Side-chain substitutions in a minibinder against the Pit accessory protein

A leucine on a helix of the Pit accessory protein from Parabacteroides sp. PF5-9 marks the spot where the first two helices of a 63-residue minibinder meet the target. All structures and binding effects described here are computed, not measured.

Target sequence: MKLNTFFSRIFIPKEDKFYPILSSMSDNILVGSNLLINLTQTADKEDRRSIYKQIKALETKGDGIVGNLFNELNNTFITPFDREDINALGEELDNVLDCITSAAKRVVMYQPNNLPKQSVKLAMLLKDACLLVQSAVNELRTMKKSPKLIKALCTQLHEIENKADNVYELFIIDIFAKEKDGIELIKLKEIMQEIERATDKADSVGKIIKTIIVKYA

Starting binder: DDDDVIDELLDVLDELEESGVGNTTAVLALASAITSVRENGAESAEETVRIAKAVAEQARKDQ

Co-folded model of the target and the binder:
């Protein structure tokens, strides 16, 4: 009598394993952003190296999570949304953490005497962006129920990137007007550029998520 | 019920967006409240919901 129910169960896999992987990536990025704030507030060279080692460990963990994502894509016949979008989202999430690590690496490589106040401001904007990324990624599982919430999160993410871009541009104007040591100028510019690049990559995650919403919500 | 509270929070989000410039703190507070209702139920999330509404209302006034 209920033979159709049995066959329906057999042909529809219900694995949601991709959402926990993506969530773990977004959690990892948020931890990295908090460590970067700490790094921008730290002058001691050995403390800077210690914080960088923690950020580098997160980047290594992130590489492992991306590898796991690819393995699950290869071993899963049916995915919750397009395989290319899952892959693009995972890659861009990893790119945010790569930029955080790159900024931290430059702090340790260059050991600037004083980081500008704008470095803390950029790092705090990046944390806000990473909070928005985490929230948006966590809402993907329920995107059909609350698509406007995800869209609002992505809009705020873009506005954070705009603010970060403005902070960076004003910093560039200021440092070119008043920094007399060209080597120090280059060191600070490269560090600040990587922090701003991290916010740009976070905004790109939001753009990918908006594309997913258009297809599936 | 839980869905009614979530719908109410989504209406608050609509009102916030209609008021103009976005407010990251308010949007994150609303998202946190919705998550809390889903995970913990509307009764357990009551304080978080109240705080999110208050943050969103203040954000609209500061426009």
């Amino acid at each position: 009598m209920k033979l159709n129910t049995f066959f329906s169960r057999i042909f529809i896999p219900k694995e949601d394993k991709f959402y926990p992987i993506l969530s773990s990536m977004s959690d990892n990025i948020l931890v990295g952003s908090n460590l970067l704030i700490n790094l921008t507030q730290t002058a001691d060279k050995e403390d800077r190296r210690s914080i960088y080692k923690q950020i580098k460990a997160l980047e290594t963990k992130g590489d492992g999570i991306v590898g796991n994502l690819f393995n699950e894509l290869n071993n899963t016949f049916i995915t919750p949304f397009d395989r290319e979008d899952i892959n693009a989202l995972g890659e861009e999430l990893d790119n945010v953490l790569d930029c955080i690590t790159s900024a931290a690496k430059r702090v340790v490589m260059y050991q600037p005497n004083n980081l500008p106040k704008q470095s803390v401001k950029l790092a705090m904007l990046l944390k806000d962006a990473c909070l928005l990324v985490q929230s948006a990624v966590n809402e993907l599982r329920t995107m059909k129920k609350s698509p406007k919430l995800i869209k609002a999160l992505c809009t705020q993410l873009h506005e954070i990137e705009n603010k970060a871009d403005n902070v960076y541009e004003l910093f560039i104007i200021d440092i070119f007007a008043k920094e007399k040591d060209g080597i120090e100028l280059i060191k600070l510019k490269e560090i600040m550029q990587e922090i701003e690049r991290a916010t740009d990559k976070a905004d790109s995650v939001g753009k990918i998520i908006k594309t997913i919403i258009v297809k599936y919500a | 019920d839980d869905d009614d509270v979530i719908d109410e929070l989504l209406d608050v989000l609509d009102e916030l967006e209609e008021s103009g410039v976005g407010n990251t703190t308010a949007v994150l507070a609303l998202a946190s409240a919705i998550t809390s209702v889903r995970e913990n139920g509307a009764e357990s999330a009551e304080e978080t919901v109240r705080i999110a509404k208050a943050v969103a209302e203040q954000a609209r006034k500061d426009q």

This leucine, L149, belongs to a nonpolar surface with target L131, L132, A152 and L153, bordered by polar residues including E139, T142, S146, K148 and Q156. Each variant is made from and compared with the current lead, initially the starting binder.

(1) R38H replaces an arginine in binder helix 2 that forms a salt bridge with target E139, hydrogen bonds to T142 and S146, and rests against T142. Through this substitution, predicted affinity falls sharply. The variant has no reliable modelled placement, so its contacts are unknown. Histidine, shorter and mostly neutral, probably cannot sustain the arginine's polar network.

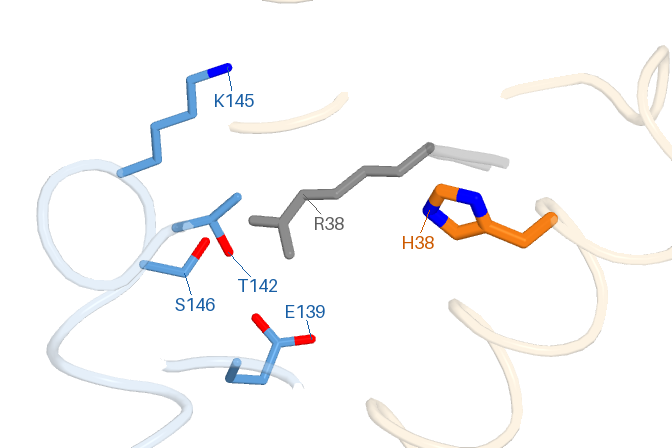
R38H overlaid on the earlier design's pose near target E139, T142, K145 and S146, with the old side chain gray, the new one orange and target residues blue. These views use one predicted model apiece and draw its polar contacts as dashes; the text follows the consensus of the predictions, so the two can differ.

(2) L28V shortens a helix 2 leucine that lies against target L131 and L132. With L28V, the binder's expected affinity falls. Valine keeps L132 but loses L131, suggesting that this nonpolar patch needs leucine's reach.

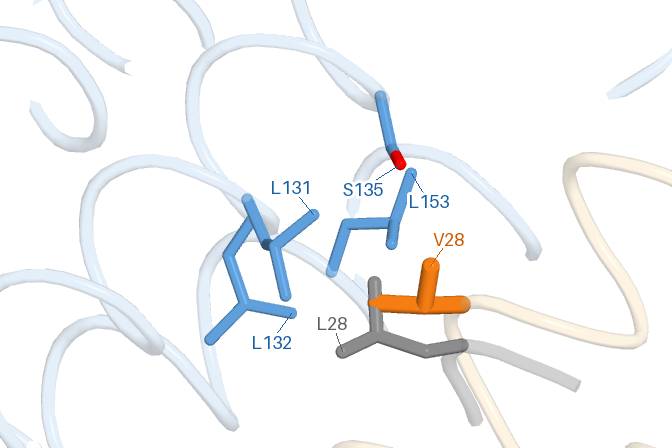
L28V with target L131, L132, S135 and L153.

(3) T35R exchanges a helix 2 threonine that hydrogen bonds to target E139. Computed affinity improves, and the variant becomes the current lead. The arginine gives up that bond and lies against target N138. Its length may supply useful contact, and its charge may suit the nearby E139, although no salt bridge appears.

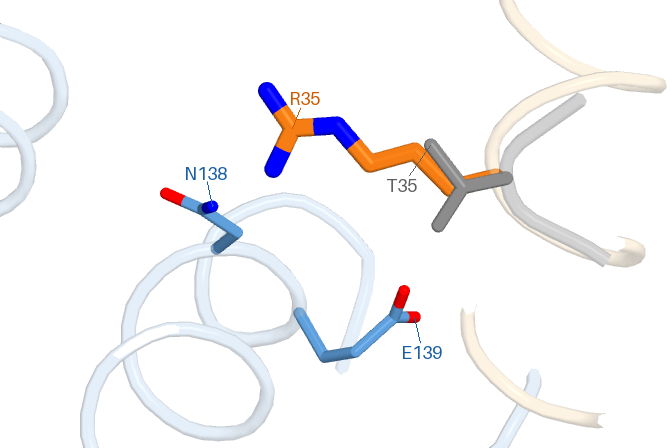
T35R beside target N138 and E139.

(4) N23S alters a binder loop residue that only grazes target Q156. This change leaves predicted affinity about level and is not retained. Serine is equally peripheral, so neither side chain seems to contribute much.

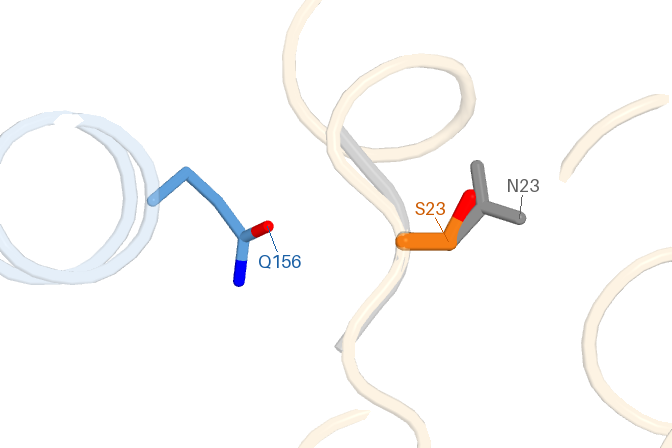
N23S near target Q156.

(5) A56L enlarges a helix 3 alanine that has no lasting contact with the target. With A56L, modelled affinity drops. Leucine does not engage the target either, so the contacts leave the loss unexplained.

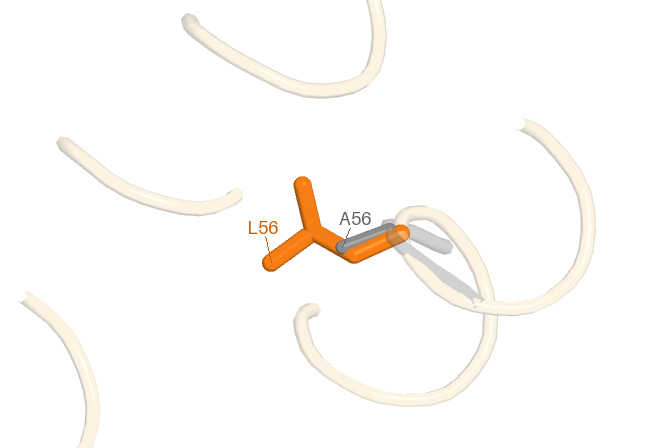
A56L, with no target residue close enough to draw.

(6) A31I places a branched side chain in helix 2, where alanine sits against target L149 and L153. Predicted affinity worsens greatly. No dependable bound arrangement emerges. Isoleucine, which branches next to the backbone, plausibly crowds a point where binder and target approach closely.

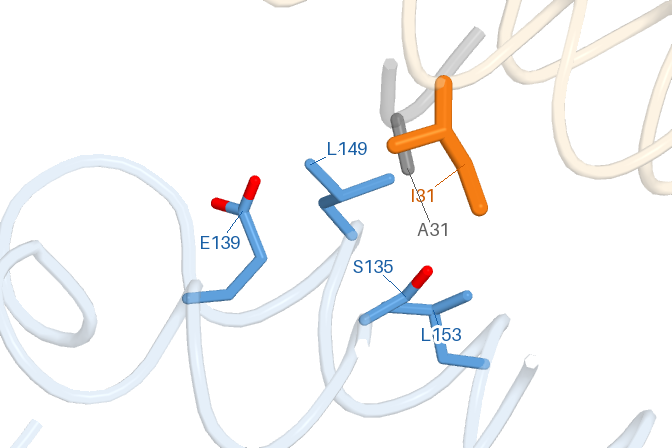
A31I with target S135, E139, L149 and L153.

(7) D14F replaces a helix 1 aspartate that lies against target K148 and forms a salt bridge with it. This substitution lowers the expected affinity. Phenylalanine still touches the lysine but cannot pair with its charged tip, which likely accounts for the loss.

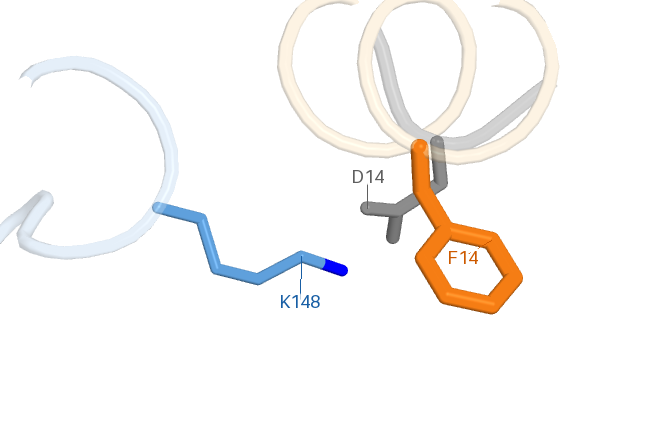
D14F beside target K148.

(8) A31Y substitutes an aromatic residue for the alanine facing target L149 and L153. With A31Y, computed affinity falls. Tyrosine keeps both leucines and reaches target S135 and E139, but binder R35 no longer rests against N138, nor R38 against T142. Accommodating the ring seems to disturb contacts further along helix 2.

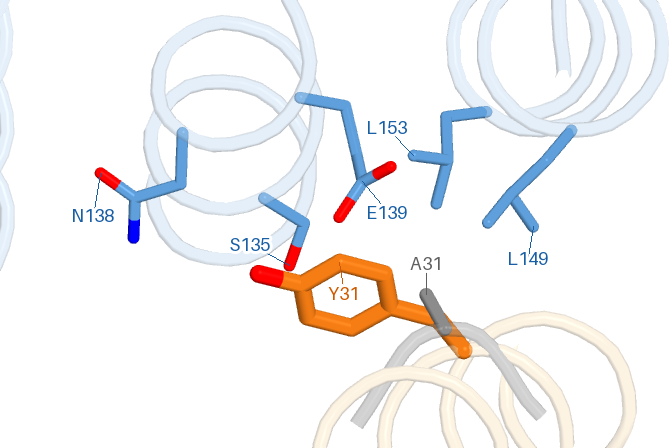
A31Y among target S135, N138, E139, L149 and L153.

(9) R35N shortens the binder arginine that contacts target N138. Predicted affinity worsens. Asparagine loses that contact and merely brushes target E139, consistent with a need for length, and perhaps positive charge, at this position.

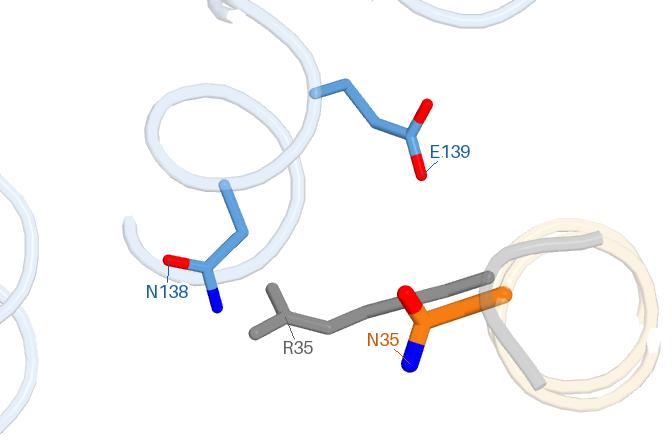
R35N near target N138 and E139.

(10) D14E lengthens the binder's acidic partner for target K148 by one methylene group. Through this change, modelled affinity holds roughly steady, and the current lead stands. Glutamate preserves the salt bridge but not the packing against K148, while binder V21 gains contact with target E159. The flexible lysine can apparently pair with either acid.

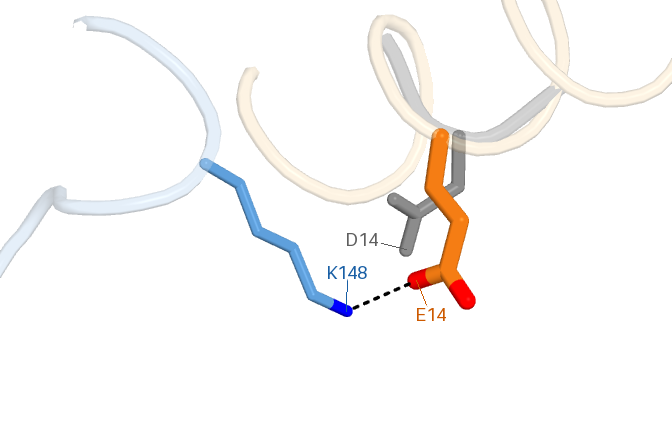
D14E with target K148.

(11) D14S removes the charge from the same aspartate, which pairs with target K148. With D14S, expected affinity stays about where it was, and aspartate is kept. Serine hydrogen bonds to the lysine. Taken with D14F and D14E, this suggests that K148 needs a polar partner, though not necessarily a charged one.

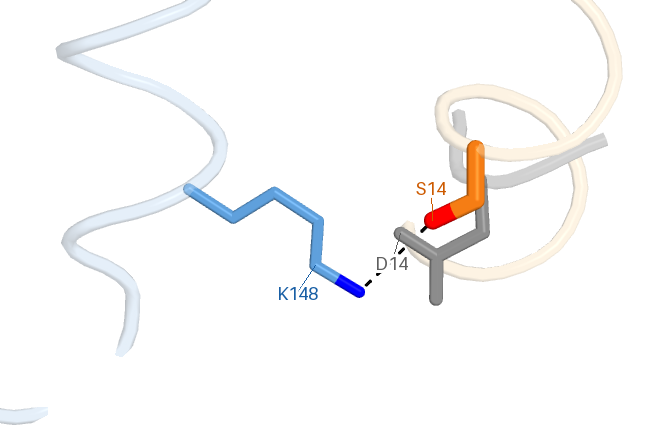
D14S next to target K148.

(12) L28G removes the binder side chain that covers target L131 and L132. Computed affinity worsens markedly. Glycine makes no persistent contact with the target. The decline from leucine to valine to glycine follows the loss of nonpolar surface, and glycine may also destabilize helix 2.

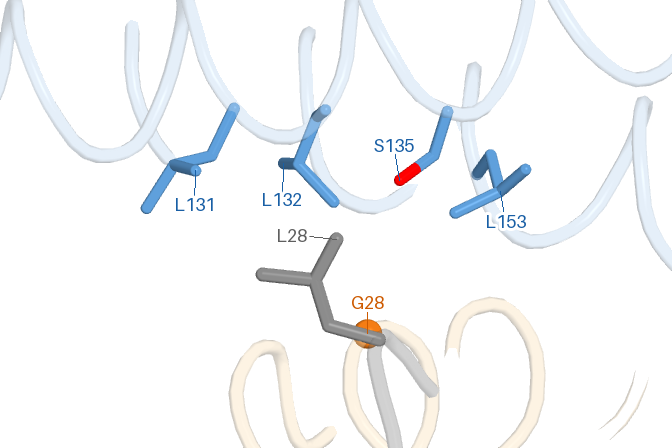
L28G opposite target L131, L132, S135 and L153.

(13) R38Y replaces the binder arginine that links target E139, T142 and S146. This substitution reduces predicted affinity. Tyrosine lies against target T142 and K145 and hydrogen bonds to S146. Binder R35 leaves N138 to take over the salt bridge with E139 and the hydrogen bond to T142, a rearrangement that appears to compensate only in part.

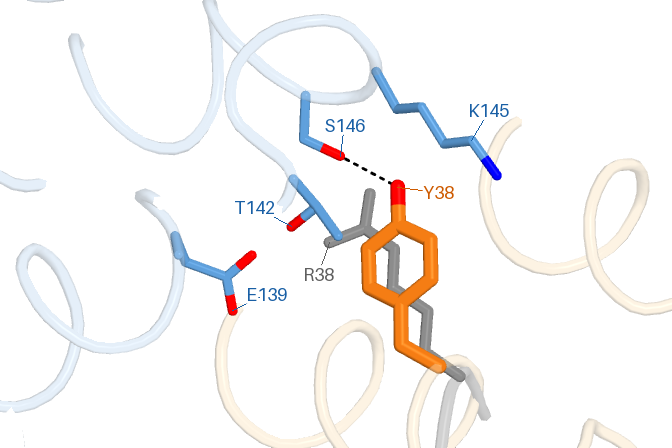
R38Y with target E139, T142, K145 and S146.

(14) L13F enlarges a helix 1 leucine that, in the current lead, touches target K148, L149 and A152. With L13F, modelled affinity falls steeply. Phenylalanine meets the same residues, and binder D14 loses its packing against K148. So small a change in contacts hardly explains the result, although the ring may be too bulky for the space.

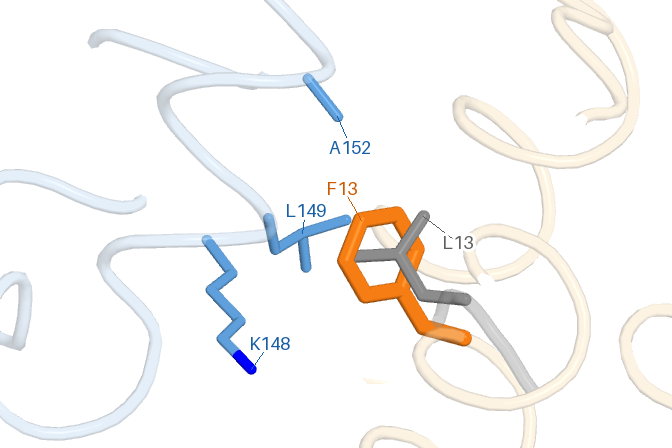
L13F against target K148, L149 and A152.

(15) L13V shortens the same leucine, which faces target K148, L149 and A152. Predicted affinity is roughly maintained, and the substitution is not carried forward. Valine retains only L149, while binder E17 comes to rest against A152. The position seems to tolerate a smaller side chain better than a larger one, perhaps because a neighbour can fill the gap.

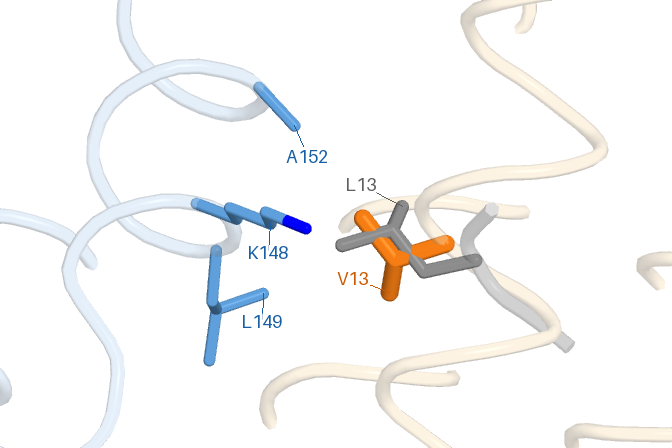
L13V with target K148, L149 and A152.

(16) E17M replaces a helix 1 glutamate in marginal contact with target A152. Through this substitution, expected affinity rises, and the variant becomes the current lead. Methionine lies across target A152 and T155, while binder V21 gains a backbone hydrogen bond to Q156 and contact with E159. A flexible nonpolar chain probably suits the methyl groups of alanine and threonine better than a carboxylate does.

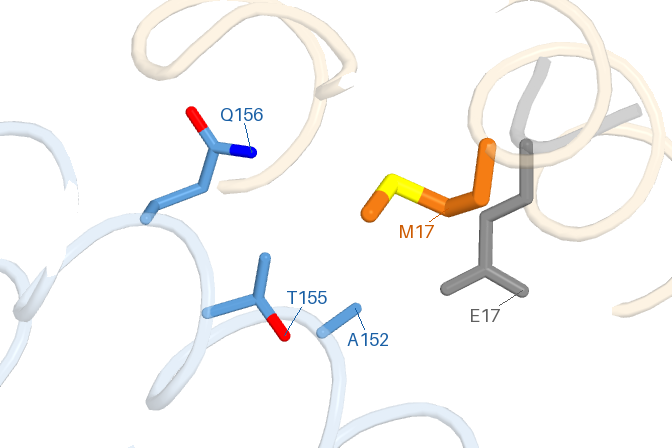
E17M beside target A152, T155 and Q156.

(17) A56L is now made in the lead carrying M17, where the helix 3 alanine still lacks stable contact with the target. With A56L, computed affinity falls sharply. Leucine also stays out of the interface, but the backbone hydrogen bond from binder V21 to target Q156 disappears. Extra bulk may disturb the binder's own packing, which would fit both tests of this substitution, though the contacts do not establish it.

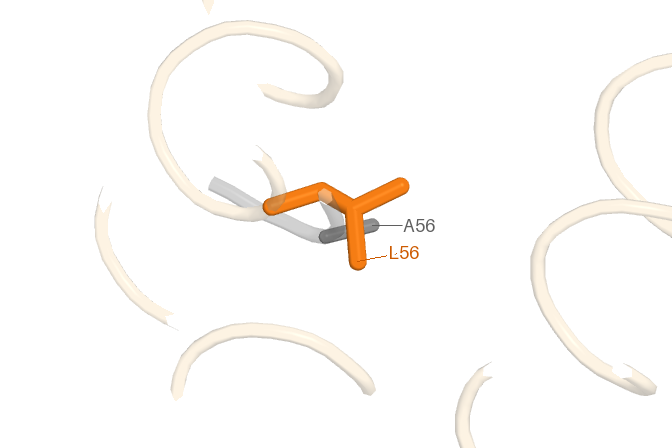
A56L in the M17 background, with no target residue near enough to show.

The best design is T35R+E17M, with a confidently modelled interface and predicted binding far better than that of the starting binder.

Final binder: DDDDVIDELLDVLDELMESGVGNTTAVLALASAIRSVRENGAESAEETVRIAKAVAEQARKDQ

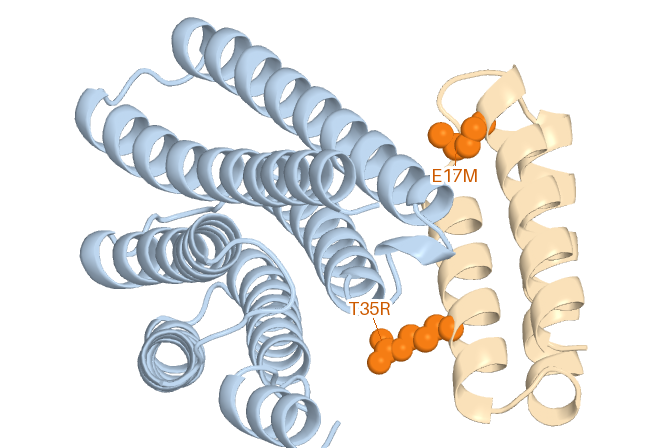
The final complex, with the target pale blue, the binder pale orange, and binder M17 and R35 as orange spheres.

The predictions favor a binder that covers the target's leucines with closely fitted aliphatic side chains. Binder position 28 does best with leucine, which reaches both L131 and L132, position 31 with alanine against L149 and L153, and position 13 with leucine or valine against L149. Methionine at 17 extends this surface to target A152 and T155. Binder T24, V27 and I34 also line the interface, and T24 and the V21 backbone hydrogen bond to target Q156, but these positions remain untested.

At the polar border, the predictions favor arginine at binder position 38 for target E139, T142 and S146, arginine at 35 for N138, and an acid or serine at 14 for K148. They disfavor added bulk at 13 and 31, shorter side chains at 28 and 35, phenylalanine at 14, and histidine or tyrosine at 38. Leucine at 56 is also predicted to weaken binding, even though it lies outside the interface.